A proline near the end of a strand is the landmark of this binding site. It has no backbone hydrogen to donate, so it leaves a small greasy patch where strands usually pair through hydrogen bonds. The target is the type 1 fimbrial protein from Enterobacteriaceae, a building block of the hair-like fibers bacteria use to attach to surfaces. The binder is a 69-residue minibinder that meets it with two helices.

Target sequence: MSYKKLALAAIVALGMVSSVQAEDEVVPPAGNAAQNQGSGTIKFHGFVNTGACSITPETQNQTVELGSIAKHVLDNGEMKSTPKPFSIKLENCDTSNLQDKTVSTTFTGDTIQDDILAVTGDVTGAGVALGLENGTPIKLNEAIVNPIMDGSNELHFSAYLQGLGEQGGVTPGEFNSSAQFTLAYQ

Starting binder sequence: QEVNIEELDYEELKTYIFKEGMAILRQIRKNYKGHPLYKDAFRTLQRIMQAASVQDAADARAGIPRGHQ

A model of the two together, with the target as the first chain:
């Protein structure tokens, strides 16, 4: 009689030990048990072109700071700010299939007049002009020719704010502008 | 090659400067990478070529013939 009750108690005790062993058994996550302690997505973007050179990402899409320009500079004299240099950096150039070994750069954009890029924001009575490195003004939609060598090259330009000579002068504030460029190799 | 520079018109002189200038710079780059004067000489040729590009476009807008002035 008592041994049957003892045997039942022993089976329950072994069952509890087995439950403890089952909880101690670490099964690595599988399927729905896989631990995700953090995950994410990395997206990659770029272009492959047929040109002789690659364009560095930093100069393919760049912002040129023209600085804090005093109003009187735009209202008087030549009515233009100090030209700020910028460059288009080319890498991995292979000129072996080029006749002239040159690159032509053409700038385009929305203009307020002639070859002066329109601005947005608070400023009125001024626009952005493009130039050669020395500040000589260039025209939009006209090619500027540079020599290129195999390997790395830099194409040098400048930008500045141009006063338009409007009555009352330039309205101060923040401004933004943009231009697009296109390269052709020959 | 012996060229009388004083007899070249604008287009002939431009072509001579760029052709010979580029040939010299390619030779220097090939044979003597990193020479300090190469960088400055190439930058000078770039500036001259850009300026000529602007001037040639201005002359075309004004109807000034090239190569026969």
């Amino acid at each position: 009689m008592s041994y049957k009750k003892l045997a039942l108690a022993a089976i329950v005790a072994l069952g509890m030990v087995s439950s403890v062993q089952a909880e101690d058994e670490v099964v690595p996550p599988a399927g729905n048990a896989a631990q995700n302690q953090g995950s994410g997505t990395i997206k990659f973007h770029g272009f492959v072109n047929t040109g002789a050179c690659s364009i560095t990402p930093e100069t393919q899409n760049q912002t040129v700071e023209l600085g804090s320009i005093a109003k009187h500079v735009l209202d008087n004299g030549e009515m233009k700010s100090t030209p700020k240099p910028f460059s288009i950096k080319l890498e991995n150039c292979d000129t072996s299939n080029l006749q002239d070994k040159t690159v032509s750069t053409t700038f385009t954009g929305d203009t307020i007049q002639d070859d002066i890029l329109a601005v947005t924001g608070d400023v009125t009575g001024a626009g952005v002009a493009l130039g050669l490195e020395n500040g000589t003004p260039i025209k939009l939609n006209e090619a500027i020719v540079n020599p290129i060598m195999d390997g790395s090259n830099e194409l040098h330009f400048s930008a500045y704010l141009q006063g338009l000579g409007e009555q009352g002068g330039v309205t101060p504030g923040e401004f933004n502008s943009s231009a697009q460029f296109t390269l052709a190799y020959q | 090659q012996e060229v009388n520079i004083e007899e070249l018109d604008y287009e002939e002189l431009k072509t001579y400067i760029f052709k010979e200038g580029m040939a010299i710079l390619r030779q220097i780059r090939k044979n003597y990478k990193g020479h300090p004067l190469y960088k400055d000489a190439f930058r000078t040729l770039q500036r001259i070529m850009q300026a000529a590009s602007v001037q040639d476009a201005a002359d075309a807008r004004a109807g000034i013939p090239r190569g026969h002035q």

All the structures here are computed models, and each effect on binding is a computational call, based on how a structure prediction model scored the interface. Nothing was measured.

The proline is P147 of the target. In the starting design, four binder residues pack against it: M22 from helix 2, and F42, Q46 and M49 from helix 3. Around this greasy center lies a polar rim. Binder R43 and R47 form salt bridges with target E133, and R61 forms one with E142. Q50 sits between the two zones, touching L132 and I144 while hydrogen bonding to N146 and to the backbone of H156. Each variant below was compared with the baseline, meaning the best design so far.

## Variant 1: M49Q

The M49Q variant's affinity for the target was predicted to be lower than that of the baseline, which stayed in place. M49, on helix 3, had packed on T102, V145, N146 and P147 of the target. Q49 kept the last three contacts but lost T102, while binder R29 newly packed on M149. Glutamine is more polar than methionine, so it was probably a poorer match for the greasy surface of V145 and P147.

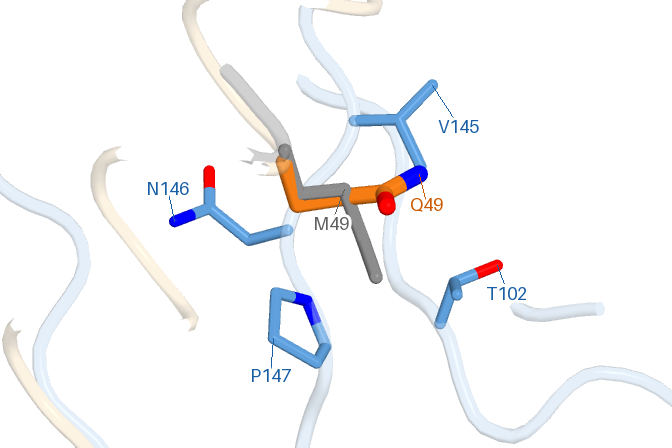
Close-up of M49Q with target residues T102, V145, N146 and P147; the old side chain is gray, the new one orange and the target's residues blue. Only one of the repeated predictions is pictured each time, with dashes for its possible hydrogen bonds; the text counts only contacts that most of the models share.

## Variant 2: Y38I + R43T

Engineered into the baseline together, Y38I + R43T was predicted to loosen binding to the target by a wide margin, and the baseline was kept. Both positions are on helix 3. Y38 had made only slight contact with M149, whereas R43 had formed a salt bridge with E133 and packed on H156. The model could not place the variant with confidence, so its new contacts can't be read. Threonine carries no charge to pair with E133, a likely part of the loss, but the two mutations were not separated.

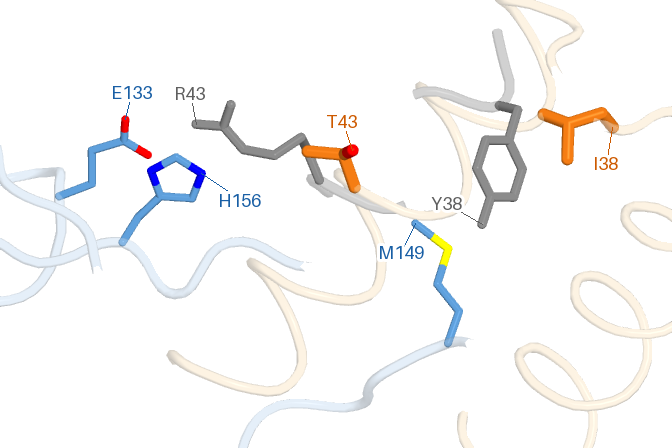
Close-up of Y38I and R43T with target residues E133, M149 and H156.

## Variant 3: A57M + R61Q

With A57M + R61Q, the overall complex was predicted to be far more loosely bound, so the baseline did not change. These positions lie further along helix 3. A57 had grazed E142, and R61 had formed a salt bridge with that same residue while lying close to the like-charged K139. Again the model settled on no reliable placement. Glutamine can't replace the arginine's charge opposite E142, which may have mattered, though the bulkier M57 could equally be to blame.

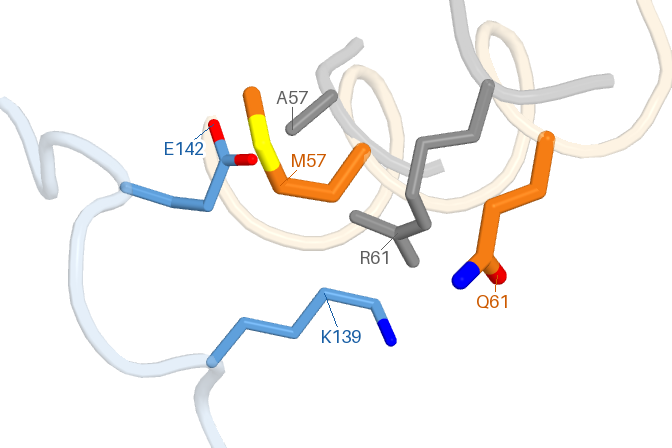
Close-up of A57M and R61Q with target residues K139 and E142.

## Variant 4: Q50R

Q50R against the target: strongly unfavorable, by prediction, and not carried forward. Q50 had packed on L132, I144 and N146, with hydrogen bonds to N146 and to the backbone of H156. No trustworthy pose came back for R50. The likely problem is that arginine brings a positive charge and extra bulk to a spot where a neutral side chain had been resting partly on greasy residues.

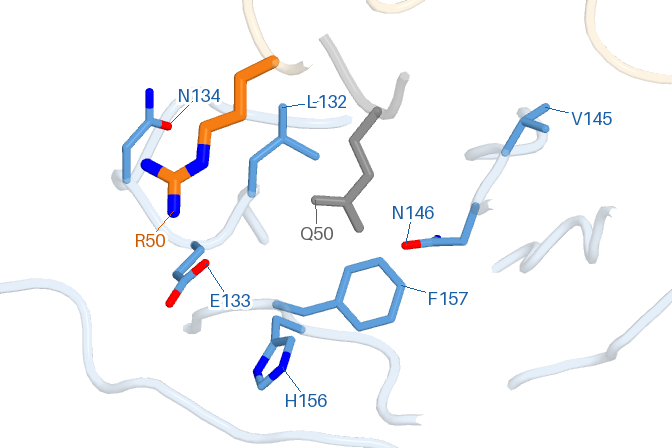
Close-up of Q50R, laid onto the earlier design's pose, with target residues L132, E133, N134, V145, N146, H156 and F157.

## Variant 5: G21L

The G21L variant's affinity for the target was predicted to be higher than that of the baseline, and it became the new baseline. Position 21, on helix 2, had no steady target contact before or after. The changes came elsewhere: M22 packed on K101, R29 on M149 and L45 on P147, while S53 lost its hydrogen bond to the backbone of A143. Leucine favors helices more than glycine does, so a steadier helix 2 is one possible reason.

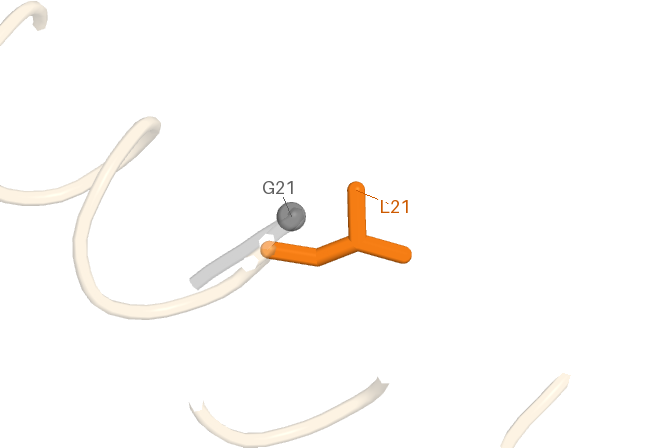
Close-up of G21L, with no target residue close enough to be drawn.

## Variant 6: R29Y + A51S

Built into the new baseline, R29Y + A51S was predicted to loosen binding greatly, and it was dropped. R29, on helix 2, had packed on M149 and hydrogen bonded to the backbone of D150. Y29 kept the hydrogen bond but lost the packing. On helix 3, residue 51 brushed L132 both before and after, and R26 gained a hydrogen bond to the backbone of I148. The lost M149 contact may have contributed, but it looks small beside so large a drop, and the pair was not split.

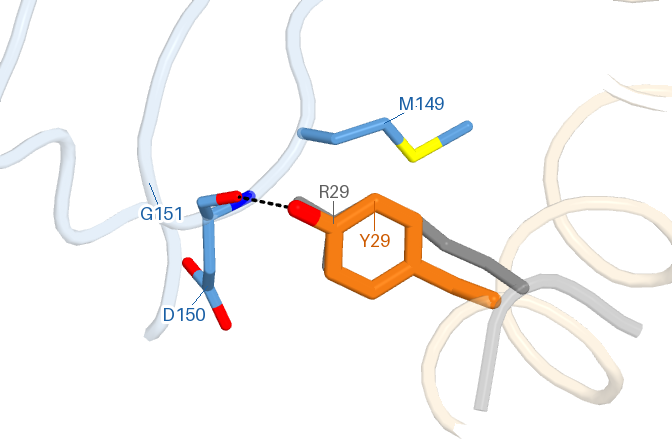
Close-up of R29Y with target residues M149, D150 and G151.

## Variant 7: R43L

With R43L, the complex was predicted to be far more loosely bound, and the baseline stood. This mutation tested position 43 alone. R43's salt bridge with E133 disappeared, and its packing on H156 shrank to a light touch. F42 gained packing on I148 and S53 recovered its hydrogen bond to the backbone of A143, yet neither made up the difference. Leucine is greasy and uncharged, so it probably left E133 without a partner at this position.

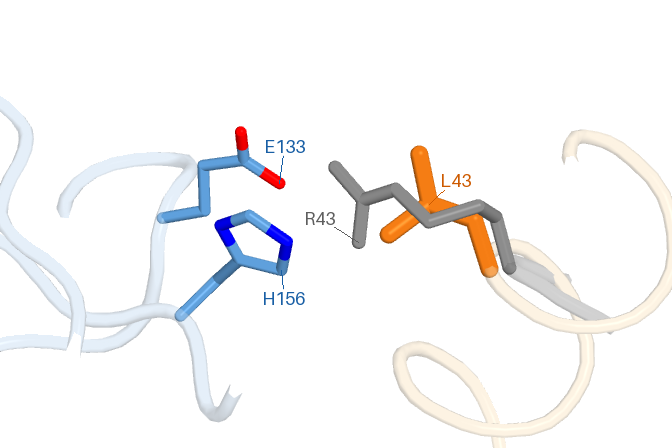
Close-up of R43L with target residues E133 and H156.

## Variant 8: A57K

A57K against the target: no real effect predicted, so the baseline was not replaced. Alanine had just reached E142, and the longer lysine packed on it. A positive side chain beside an acidic one sounds helpful, but no benefit was predicted, and the contacts don't say why.

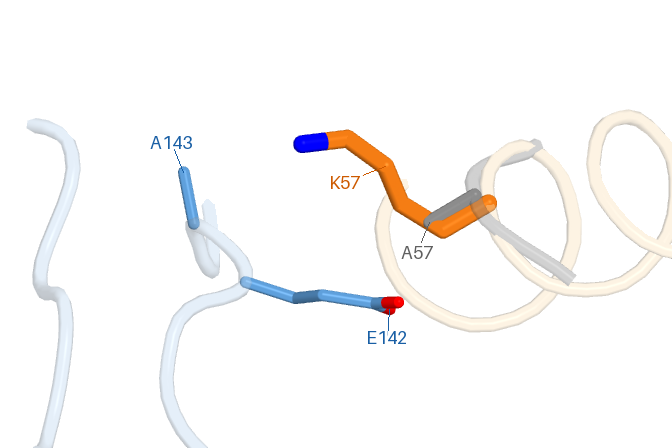
Close-up of A57K with target residues E142 and A143.

## Variant 9: E7R

The E7R variant's affinity for the target was predicted to be close to that of the baseline, which was retained. Residue 7 lies in a loop and had no steady target contact as glutamate or as arginine. Even a full reversal of charge probably matters little this far from the interface.

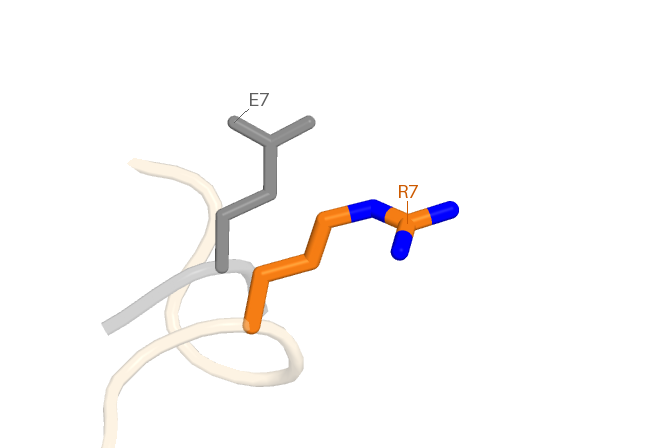
Close-up of E7R, with no target residue close enough to be drawn.

## Variant 10: Q50K

Engineered into the baseline, Q50K was predicted to loosen binding severely, and it was not kept. In this baseline, Q50 packed on L132, I144 and N146, hydrogen bonded to N146 and to the backbone of H156, and paired backbone to backbone with V145. K50 gave no dependable pose. Like arginine at this position, lysine is positively charged, which again seems a poor replacement for a neutral side chain here.

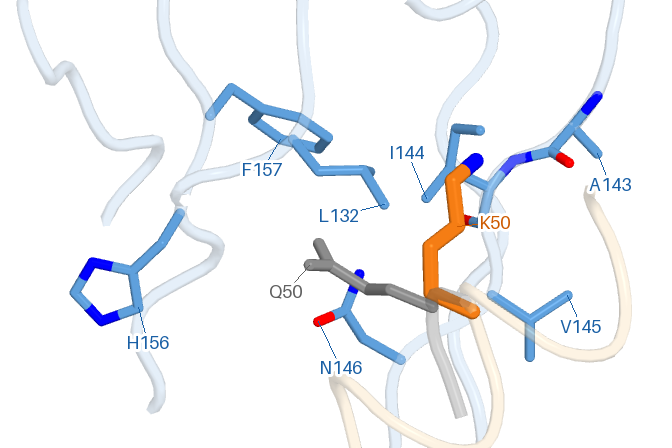
Close-up of Q50K, laid onto the earlier design's pose, with target residues L132, A143, I144, V145, N146, H156 and F157.

## Variant 11: L25F + H68R

With L25F + H68R, the complex was predicted to be more tightly bound, and this variant became the baseline. Residue 25, on helix 2, skimmed M149 both as leucine and as phenylalanine. Residue 68, in a loop near the end of the chain, had no steady contact in either form. Elsewhere, M22 packed on T102 and R43 hydrogen bonded to H156. The direct contacts at the mutated positions don't explain the gain, and neither mutation can claim it.

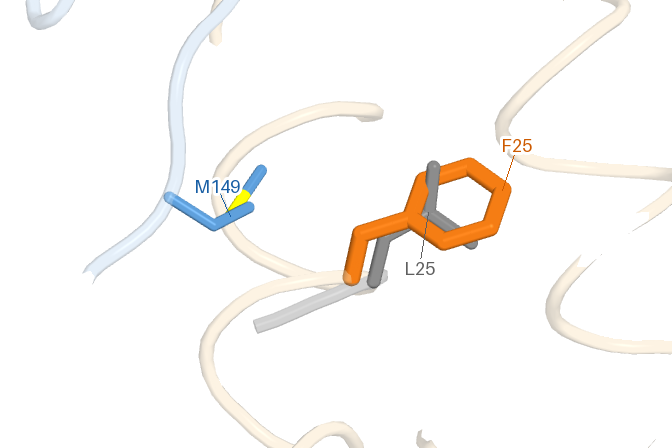
Close-up of L25F with target residue M149.

## Variant 12: K19E + A57K

K19E + A57K against the target: strongly unfavorable, by prediction, so the baseline remained. On helix 2, K19 had formed a salt bridge with D100; E19 put a like charge near it instead. K57 lightly touched E142 and A143. M22 also moved its packing from K101 and T102 to M149. That shift may be part of the loss, but the pair alone doesn't show which mutation caused it.

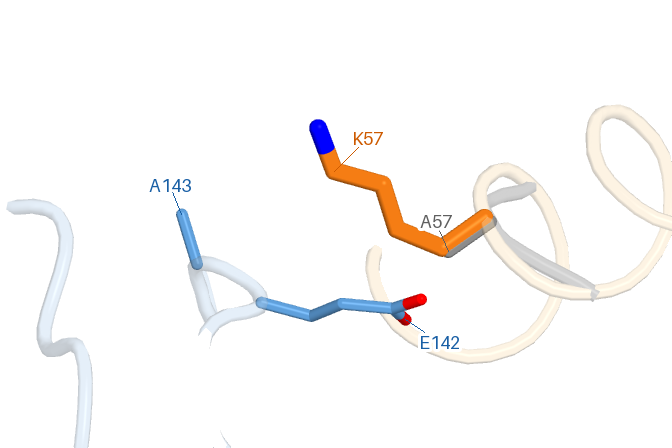
Close-up of A57K with target residues E142 and A143.

## Variant 13: F25L + T44R

The F25L + T44R variant's affinity was predicted to be lower than that of the baseline, which was kept. F25L restored the original leucine, and residue 25 still only skimmed M149. Residue 44, on helix 3, made no steady target contact as threonine or as arginine. The contacts don't explain the drop, and the two mutations remain tangled.

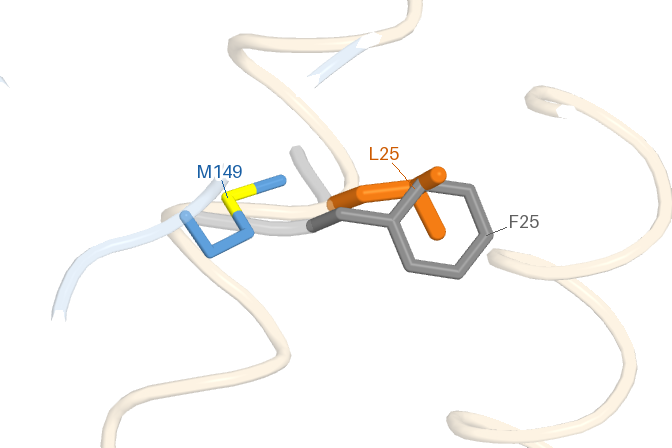
Close-up of F25L with target residue M149.

## Variant 14: K19E

On its own in the baseline, K19E was predicted to preserve binding, with no gain to carry forward. The salt bridge with D100 gave way to two like charges near each other, at no clear predicted cost. That bridge was probably worth little in this pose. K19E alone therefore doesn't account for the large loss seen when it was joined with A57K.

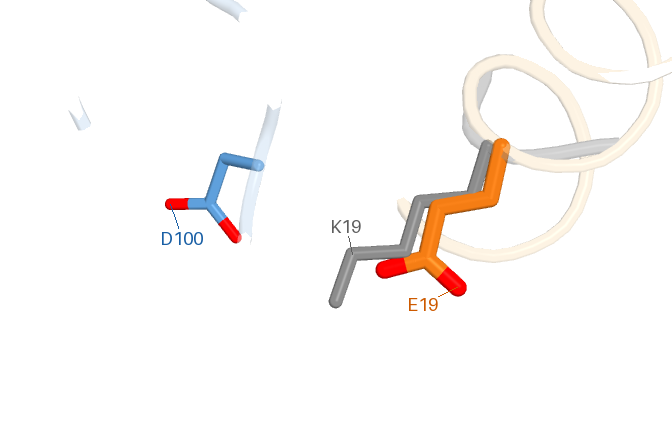
Close-up of K19E with target residue D100.

## Variant 15: I17N + F25L

With I17N + F25L, the complex was predicted to be far more tightly bound, and this variant became the baseline. The binder's pose shifted. N17, in a loop, still had no steady target contact, but L25 now packed on P147. F18 packed on V145, R26 formed a salt bridge with D100, and R29 hydrogen bonded to the backbone of K101. M22 gave up K101, T102 and P147. The new contacts plausibly outweigh those lost, though credit can't be divided between the mutations.

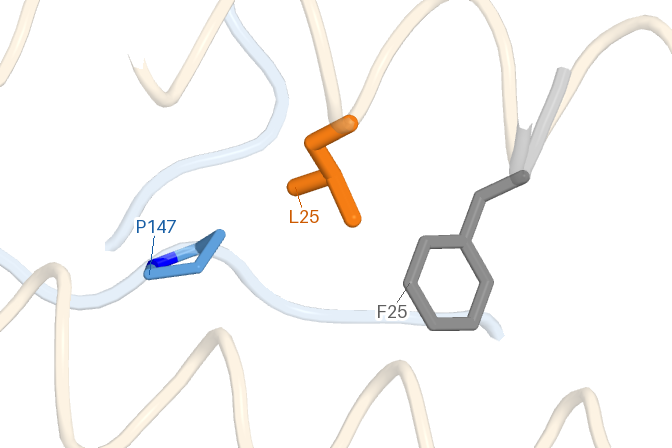
Close-up of F25L, with the old binder laid onto the new pose, and target residue P147.

## Variant 16: R26L + F42D

R26L + F42D against the target: strongly unfavorable, by prediction, and the baseline held. R26 had formed the salt bridge with D100, and F42 had packed on P147, I148 and M149. The model found no convincing pose for the variant. Aspartate is small and charged, a likely mismatch for that greasy patch, while leucine can't pair with D100. Their shares were not separated.

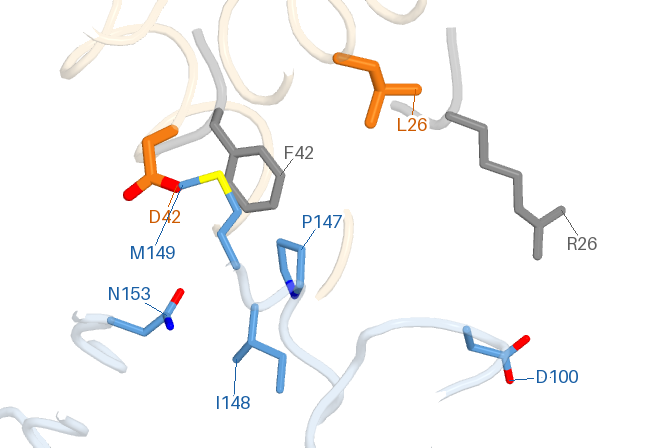
Close-up of R26L and F42D with target residues D100, P147, I148, M149 and N153.

## The best design

The best design was the I17N + F25L variant. Relative to the start it carries I17N, G21L and H68R, with leucine back at position 25, and its predicted binding is far stronger.

Final binder sequence: QEVNIEELDYEELKTYNFKELMAILRQIRKNYKGHPLYKDAFRTLQRIMQAASVQDAADARAGIPRGRQ

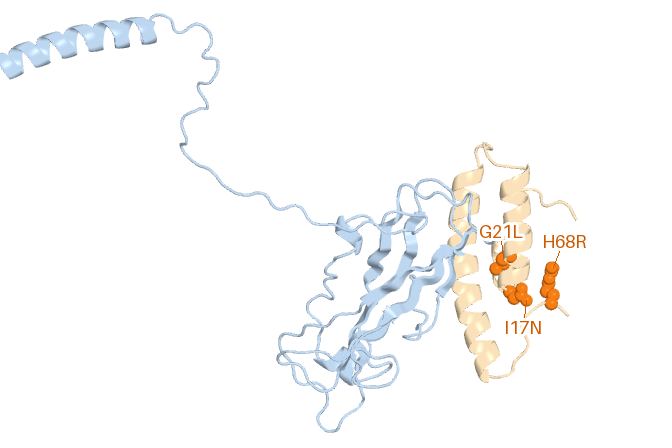
The whole final complex, with the target pale blue, the binder pale orange and the side chains that differ from the start shown as orange spheres.

## What this target wants from a binder

The predictions favor a greasy center with a charged rim. Around P147, the final model places L25, F42 and M49, helped by Q46, while F18 covers V145. Position 49 favors a greasy side chain over glutamine. F42 looks worth keeping, although its only test was paired with R26L. Position 25 is less settled: leucine and phenylalanine each appeared in improved designs, always alongside another mutation.

On the rim, the clearest advice is to keep arginine at 43. Leucine alone was predicted to be very costly there, and threonine fared badly within a pair. In the final model R43 packs on M149, while R47 holds the salt bridge with E133, so its role may go beyond one charge pair. R26, R29 and R61 also make favorable-looking contacts, but their replacements were tested only in pairs.

Position 50 favors a neutral side chain that can both pack and hydrogen bond, as glutamine does. Both positively charged replacements were predicted to be very damaging.

Added charge is no shortcut: A57K and K19E each changed little alone, yet did badly together. Finally, residues without steady target contact can still matter, as G21L suggests, so it pays to look at the helix behind the interface as well as the side chains within it.